# Recognizing a helix and its neighboring loops on enoyl-CoA hydratase

This site on a bacterial enoyl-CoA hydratase posed a problem of mixed chemistry. An 89-residue minibinder had to cover a helical surface of alanine, valine and leucine, accommodate the charged residues among them, and reach the adjoining loops. All structures and binding effects described here were computed, and none has been tested by experiment.

Target sequence: MSYEQIIYEPGPVARIILNRPEVNNAQSRVLLDEMDDAFNRANDDRGVHVVVLSGNGRHFSSGHDLGTEAELIDRATHGYETERPGSYDQLRDLNLSNTLRWRNFPKPTVAMVHGYCIYGGWMIASAMDVIFASDDARFLPAHNQYFGVPWDLGARKTKELLFQNRFLTARDAEAVGFVNRVYRRDDLERETLAYAEEVASTSPMHNRQVKFSVNNMLDAQGFTAHVTAAFQTYAMNASNLGPPTGSLAAEGTARRLEGVAGALAKLKQGRTAFSDYPLDPEDPVP

Starting binder, the first incumbent: MEFRVVEIFDVDELGSVKDLLKKFKVSESDVDFSPESIDRSLEEFLKEAGALEEDDDILPAGFSLRVRKNGKEYLILLTTKGILIIVEV

Here is the predicted structure of the unmutated complex.
Amino acid sequence: MSYEQIIYEPGPVARIILNRPEVNNAQSRVLLDEMDDAFNRANDDRGVHVVVLSGNGRHFSSGHDLGTEAELIDRATHGYETERPGSYDQLRDLNLSNTLRWRNFPKPTVAMVHGYCIYGGWMIASAMDVIFASDDARFLPAHNQYFGVPWDLGARKTKELLFQNRFLTARDAEAVGFVNRVYRRDDLERETLAYAEEVASTSPMHNRQVKFSVNNMLDAQGFTAHVTAAFQTYAMNASNLGPPTGSLAAEGTARRLEGVAGALAKLKQGRTAFSDYPLDPEDPVP
Amino acid sequence: MEFRVVEIFDVDELGSVKDLLKKFKVSESDVDFSPESIDRSLEEFLKEAGALEEDDDILPAGFSLRVRKNGKEYLILLTTKGILIIVEV
């Protein structure tokens, strides 16, 4: 099967590769539906033992596609964006429910993150079991539809990060436990695939048992209940639900523009999350 | 397709989008979500014009605004290196 916006490579280590590099892998409905289909194929294929999620091009993902022409036409055609329950249902199904399915995918998953990983990019990376990142990776989470950040960072660090609105470096993401390993950009793919091959050689039943048991521990603590409730908080802001055009869409875009621009301004000055000191001028940049 | 770079400035110079819109004397009804801002020819033009560096990218839909003023249309674009570009389209 040929996809438009992702590449799927089957095998014991299957690969799902975001493939809209010209728009920094912005996540359209088509891209997200193709991802879900690819995960279903990987689950149904008995030869697949682990899935690696990565992005083609300079960056992992700039987040959700909220207004390329193709996305706007698609949303208008499907009716979600013309009525209030349609928009709510679309966000719930496409962004919350899909992400929960991927979090609970019954085989190991690995995110390979390079360059920018912004908003929706954090969301899908955080649904994977293991995250490997390049040393140039820079992360900017937000209160997205699937809001797992407090589980990723802990409550106080989540508040500090999101109130301050700074990019998180790969090294500090590793230190806080969100990222498992950091590699040089040129080494990331090789090291990630080497890990994935080792996982693929481990018993599938063992890997499934471990993943379900760990995810069940989080659910016993309230993980799924929390992210489901957090979607309702997300939905309370009218600019998150409106049609893709008009004053509510413009308000939402302006807020996102100001948010990312503000974080970029700080990053250009070397100011990042969880650090009182500027980045070393020799540190890699995305 | 005819583009013209109007203004280039650093994100450090952006106060708020509301302040920017006041500067251009436009109302919120003149602002739209701009799917066309991510046209491949626009990126090529901006690189050729020197407004977008070769190792920089336009952040796509969700981070661009279309502004209508005096019968003309402008795009406000944000790049991954933290540059704001205003382009007449």

## Binder loops along the helical surface

The first design was V11T/D12R/F33D. Binder V11 had packed against target A261, L264 and A265, D12 had grazed A265 and Q269, and F33 had rested on L66, G67, P244 and T253. Against the incumbent, this variant lost on predicted affinity. T11 no longer reached target L264, D33 found no stable partner, and R12 lay along A265, Q269 and the like-charged K268. Binder V17 also lost its backbone hydrogen bond to target E258. Reduced nonpolar contact was a plausible cause, but no single substitution could be blamed.

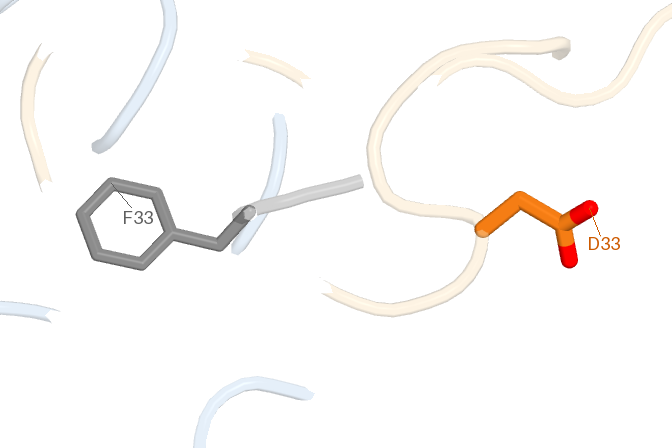
F33D, with the old binder laid onto the new pose, the old side chain gray and the new one orange; target residues, blue in the close-ups, are too distant to be drawn here. The close-ups each come from a single predicted structure, whose polar contacts are dashed; the text follows the consensus of the predictions, so the two can differ.

V11T/F33D/F63L repeated two of those substitutions and replaced binder F63, which had packed against target Y119, R256 and V260. The model suggested that this left affinity far lower. T11 held only target A265, D33 again had no steady partner, and L63 exchanged Y119 for L66 and L257. Binder V17 and P60 also shed contacts, suggesting a broadly loosened interface.

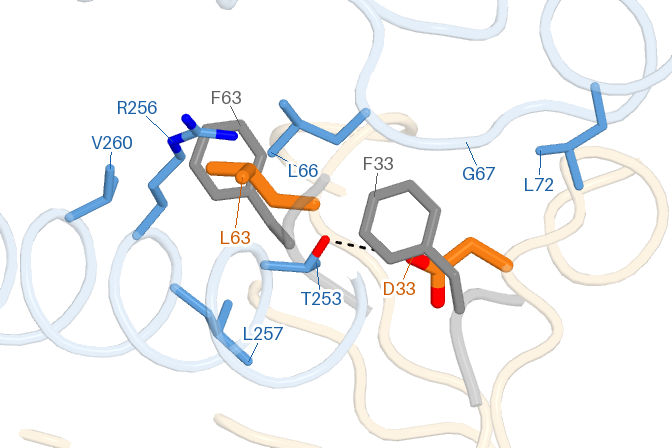
F33D and F63L with target L66, G67, L72, T253, R256, L257 and V260.

S16A removed the hydroxyl from a binder serine that had only brushed target E258. Swapped into the incumbent, it impaired modeled binding. A16 made no lasting contact, and despite some gains elsewhere, neighboring V17 lost its backbone hydrogen bond to target E258. The serine may have helped position that backbone.

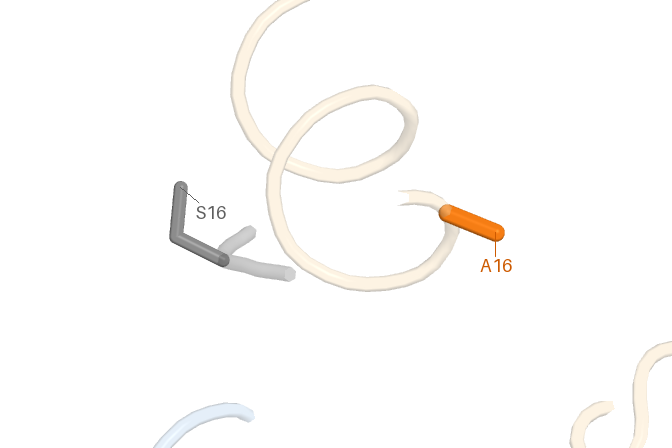
S16A, with the old binder laid onto the new pose and no target residue near enough to draw.

## The central hollow and the flanks

L59A shortened a binder leucine that had lightly touched target N24, S62, I118, V260 and L264. This form was predicted to perform worse than the incumbent. A59 reached none of them reliably, and binder P60 slipped off target A26. The leucine had probably been partly filling a hollow that a methyl group left empty.

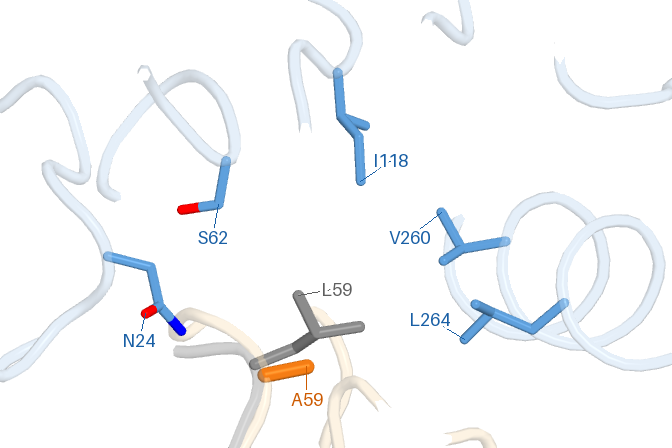
L59A with target N24, S62, I118, V260 and L264.

D12R/F33D/S37K altered binder D12, at the fringe of target A265 and Q269, F33, on the patch around L66 and T253, and S37, which had no steady contact. According to the structural model, the combination increased binding, and it became the incumbent. R12 packed against target A265, K268 and Q269, while K37 reached the oppositely charged E69. D33 now settled against target A249 and T253, hydrogen bonding to T253 and the A250 backbone. These polar contacts may have compensated for the lost ring. The design differed from the first both in keeping V11 and in adding K37, so credit could not be divided.

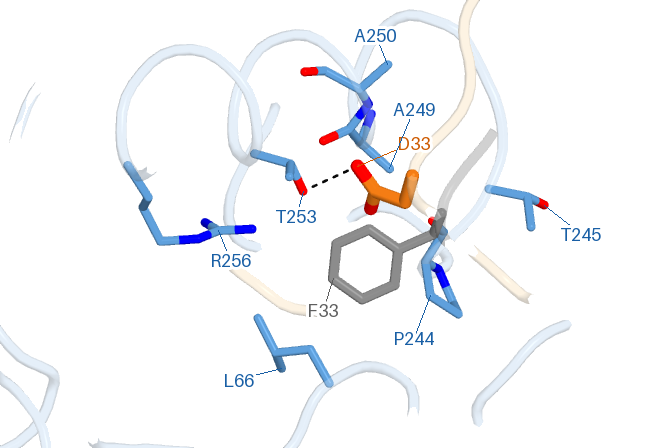
F33D with target L66, P244, T245, A249, A250, T253 and R256.

## Around the target's K268

V11A trimmed the binder valine lying on target A261, L264 and A265. The modeled interface was likely about as good as that of the incumbent, which was retained. A11 touched only target A261, and binder G82 lost its backbone hydrogen bond to K268. The valine's extra contacts thus seemed dispensable. If T11 had done harm earlier, its hydroxyl on a nonpolar surface was a likelier reason than lost packing.

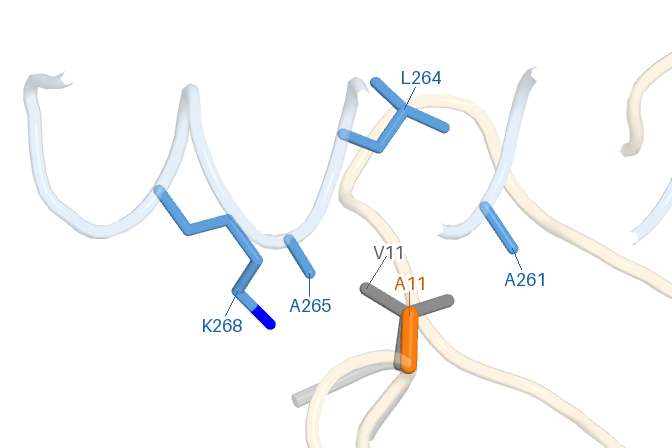
V11A with target A261, L264, A265 and K268.

K81F replaced a binder lysine whose backbone hydrogen bonded to target K268. The variant fell behind the incumbent in predicted affinity. F81 kept that bond and added nothing, so the contacts did not explain the decline.

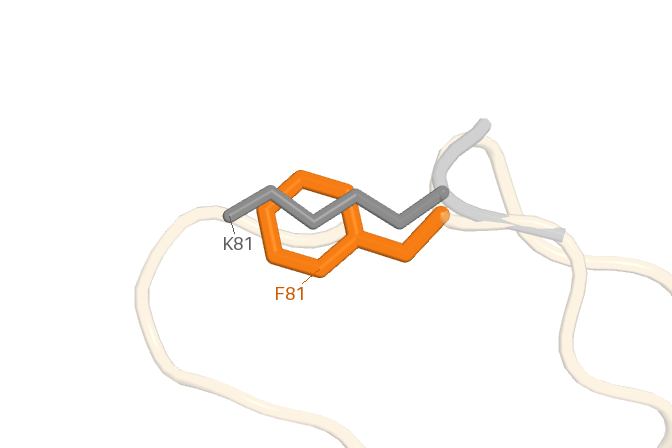
K81F, with no target residue close enough to be drawn.

V11T/K18D/K81F changed the same lysine, the valine on target A261, L264 and A265, and binder K18, which had skimmed target E258. Computed affinity appeared far lower, and the model could not place the binder with confidence. An aspartate near target E258 might have been repelled, but without a reliable pose this remained conjecture.

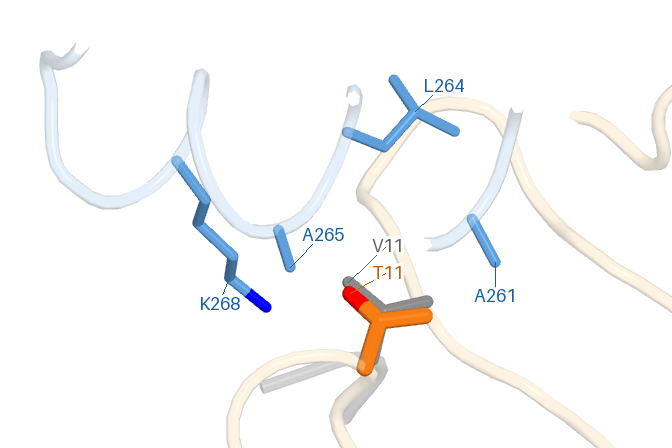
V11T with target A261, L264, A265 and K268.

## The surface around the target's L257 and V260

L59F put an aromatic ring in place of the binder leucine, which in the incumbent made only glancing contact with target N24, S62, V260 and L264. Introduced alone, it boosted predicted binding and was carried forward. F59 packed against target S62, I118, V260 and L264, and binder P35 gained contact with L72. Alanine, leucine and phenylalanine thus ranked in order of size, consistent with a largely nonpolar hollow that the leucine had underfilled.

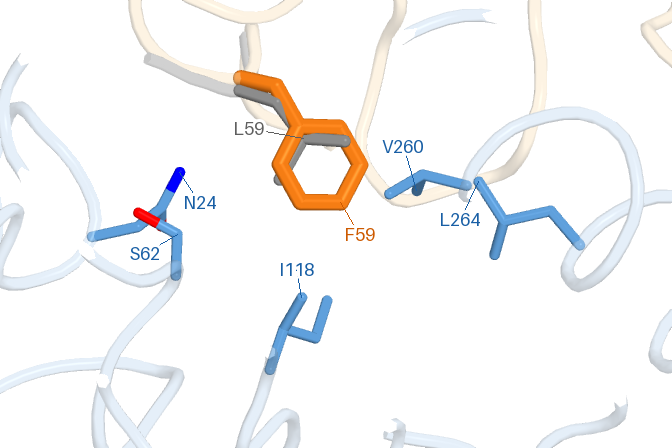
L59F with target N24, S62, I118, V260 and L264.

In V17I/S64A/N70G, the binder's original V17 had packed against target A254 and E258, S64 had grazed T253, and N70 had no steady partner. This form was expected to bind less well than the incumbent. I17 kept the backbone hydrogen bond to target E258 but traded A254 for L257, while A64 and G70 changed no contacts of their own. Binder L65 gained target A254, and D33 lost its packing on T253. These modest shifts identified no clear cause.

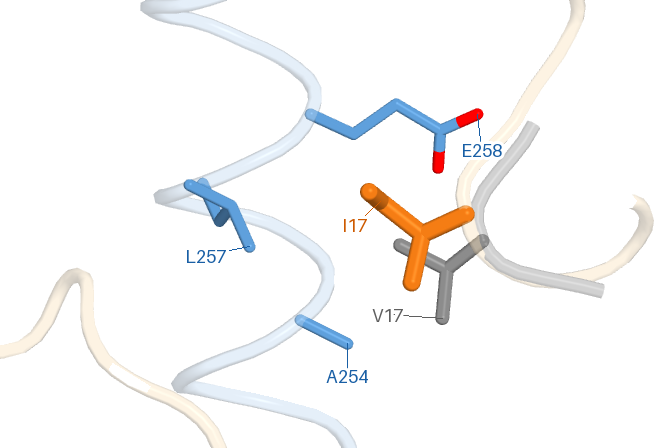
V17I with target A254, L257 and E258.

F63L, now alone, removed the binder ring that lay against target Y119, R256 and V260. In the model, it decreased binding. L63 kept target R256 and V260 but lost Y119, while binder L65 picked up A254. A flat aromatic ring probably suited the tyrosine and arginine better than a shorter, branched side chain.

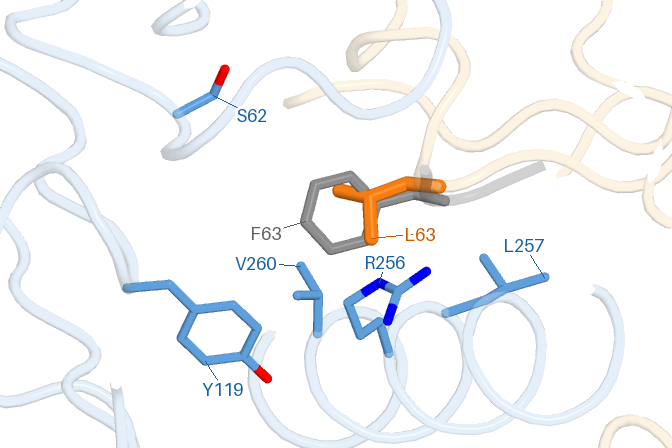
F63L with target S62, Y119, R256, L257 and V260.

## The helical face and the adjoining loops

V11Y enlarged the binder residue seated on target A261, L264 and A265. The predicted interface was likely far poorer than the incumbent's. Y11 touched target A261 and G262 instead, binder L78 lost L257 and L264, and G82 lost its hydrogen bond to K268. Since alanine had been tolerated, the tyrosine probably crowded a tight space and pushed neighboring binder residues off the helix.

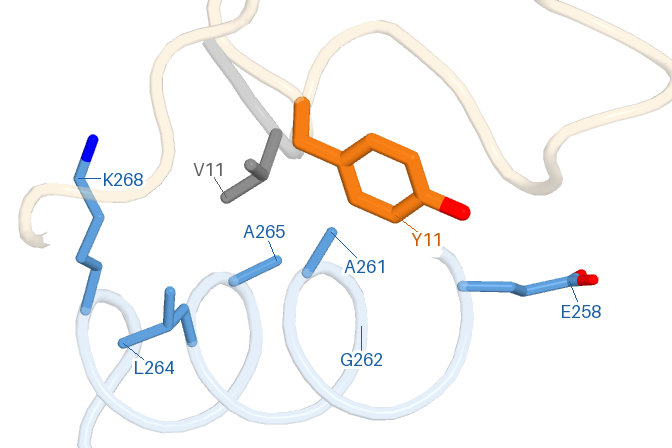
V11Y with target E258, A261, G262, L264, A265 and K268.

V11T/A61P/F63L changed that same valine, binder A61, which had rested on target G67, and the ring against Y119, R256 and V260. The variant lost heavily to the incumbent on predicted affinity. T11 gave up target L264, P61 moved to V23, and L63 again exchanged Y119 for L66 and L257. Binder P60 left target A26, and G62 lost its backbone hydrogen bond to R256. Proline may have distorted the loop, although the earlier design pairing V11T and F63L had fared similarly without it.

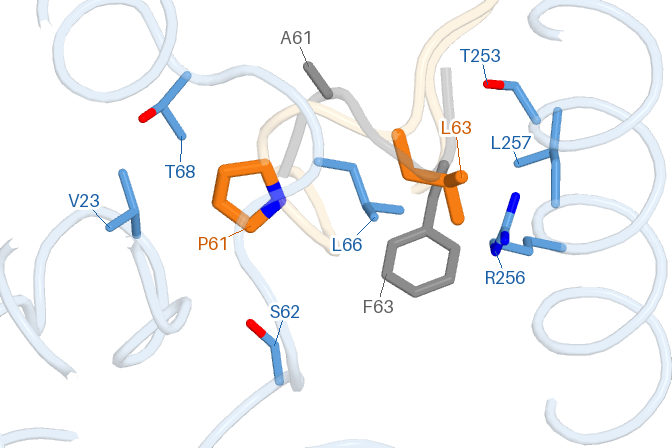
F63L and A61P with target V23, S62, L66, T68, T253, R256 and L257.

P35W/F59L/L78Y replaced binder P35, on target L72, F59, in the hollow by I118, and L78, which had spanned L257, V260, A261 and L264. Modeled affinity appeared much lower, and no dependable pose emerged. Reverting position 59 undid an earlier gain, and the two bulky newcomers may have clashed, but their effects could not be separated.

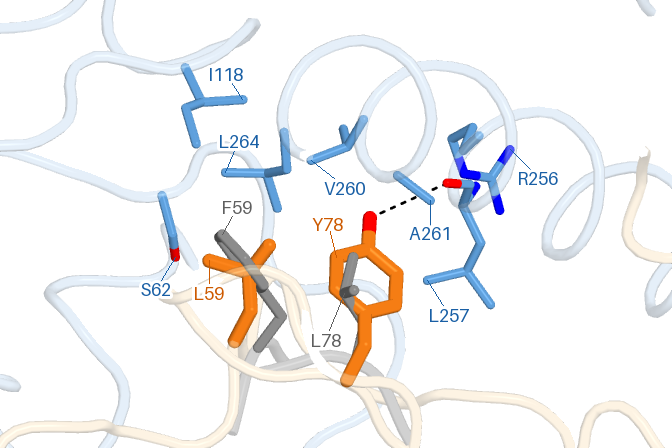
L78Y and F59L with target S62, I118, R256, L257, V260, A261 and L264.

## What the site asked of a binder

The best design carried D12R/F33D/S37K/L59F and was predicted to bind far better than the starting binder, with a confidently modeled interface.

Final binder: MEFRVVEIFDVRELGSVKDLLKKFKVSESDVDDSPEKIDRSLEEFLKEAGALEEDDDIFPAGFSLRVRKNGKEYLILLTTKGILIIVEV

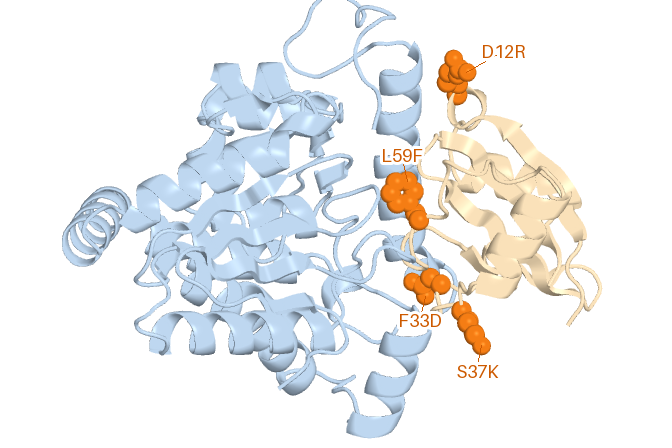
The final complex, with the target pale blue, the binder pale orange and side chains that differ from the start as orange spheres.

The predictions favored an aromatic center, with binder F59 filling the hollow at target S62, I118, V260 and L264, and F63 meeting Y119 and R256. Binder L65 and L78 covered the adjacent helix, although neither was varied alone. Position 11 suited a small nonpolar residue, valine or alanine.

At the flanks, binder R12, D33 and K37 were favored as a set. In the final model K37 formed a salt bridge with target E69, while D33 packed on A249, A250 and T253 without its earlier hydrogen bonds. Binder D10 and D57 paired with target K268 and R58, and backbone hydrogen bonds engaged R58, Y116, R256, E258 and K268.

The predictions argued against smaller side chains at binder positions 59 and 63, tyrosine at 11, and the substitutions S16A and K81F. Threonine at 11 also deserved caution: it was never tried alone, but every design containing it was predicted to bind less well than its incumbent.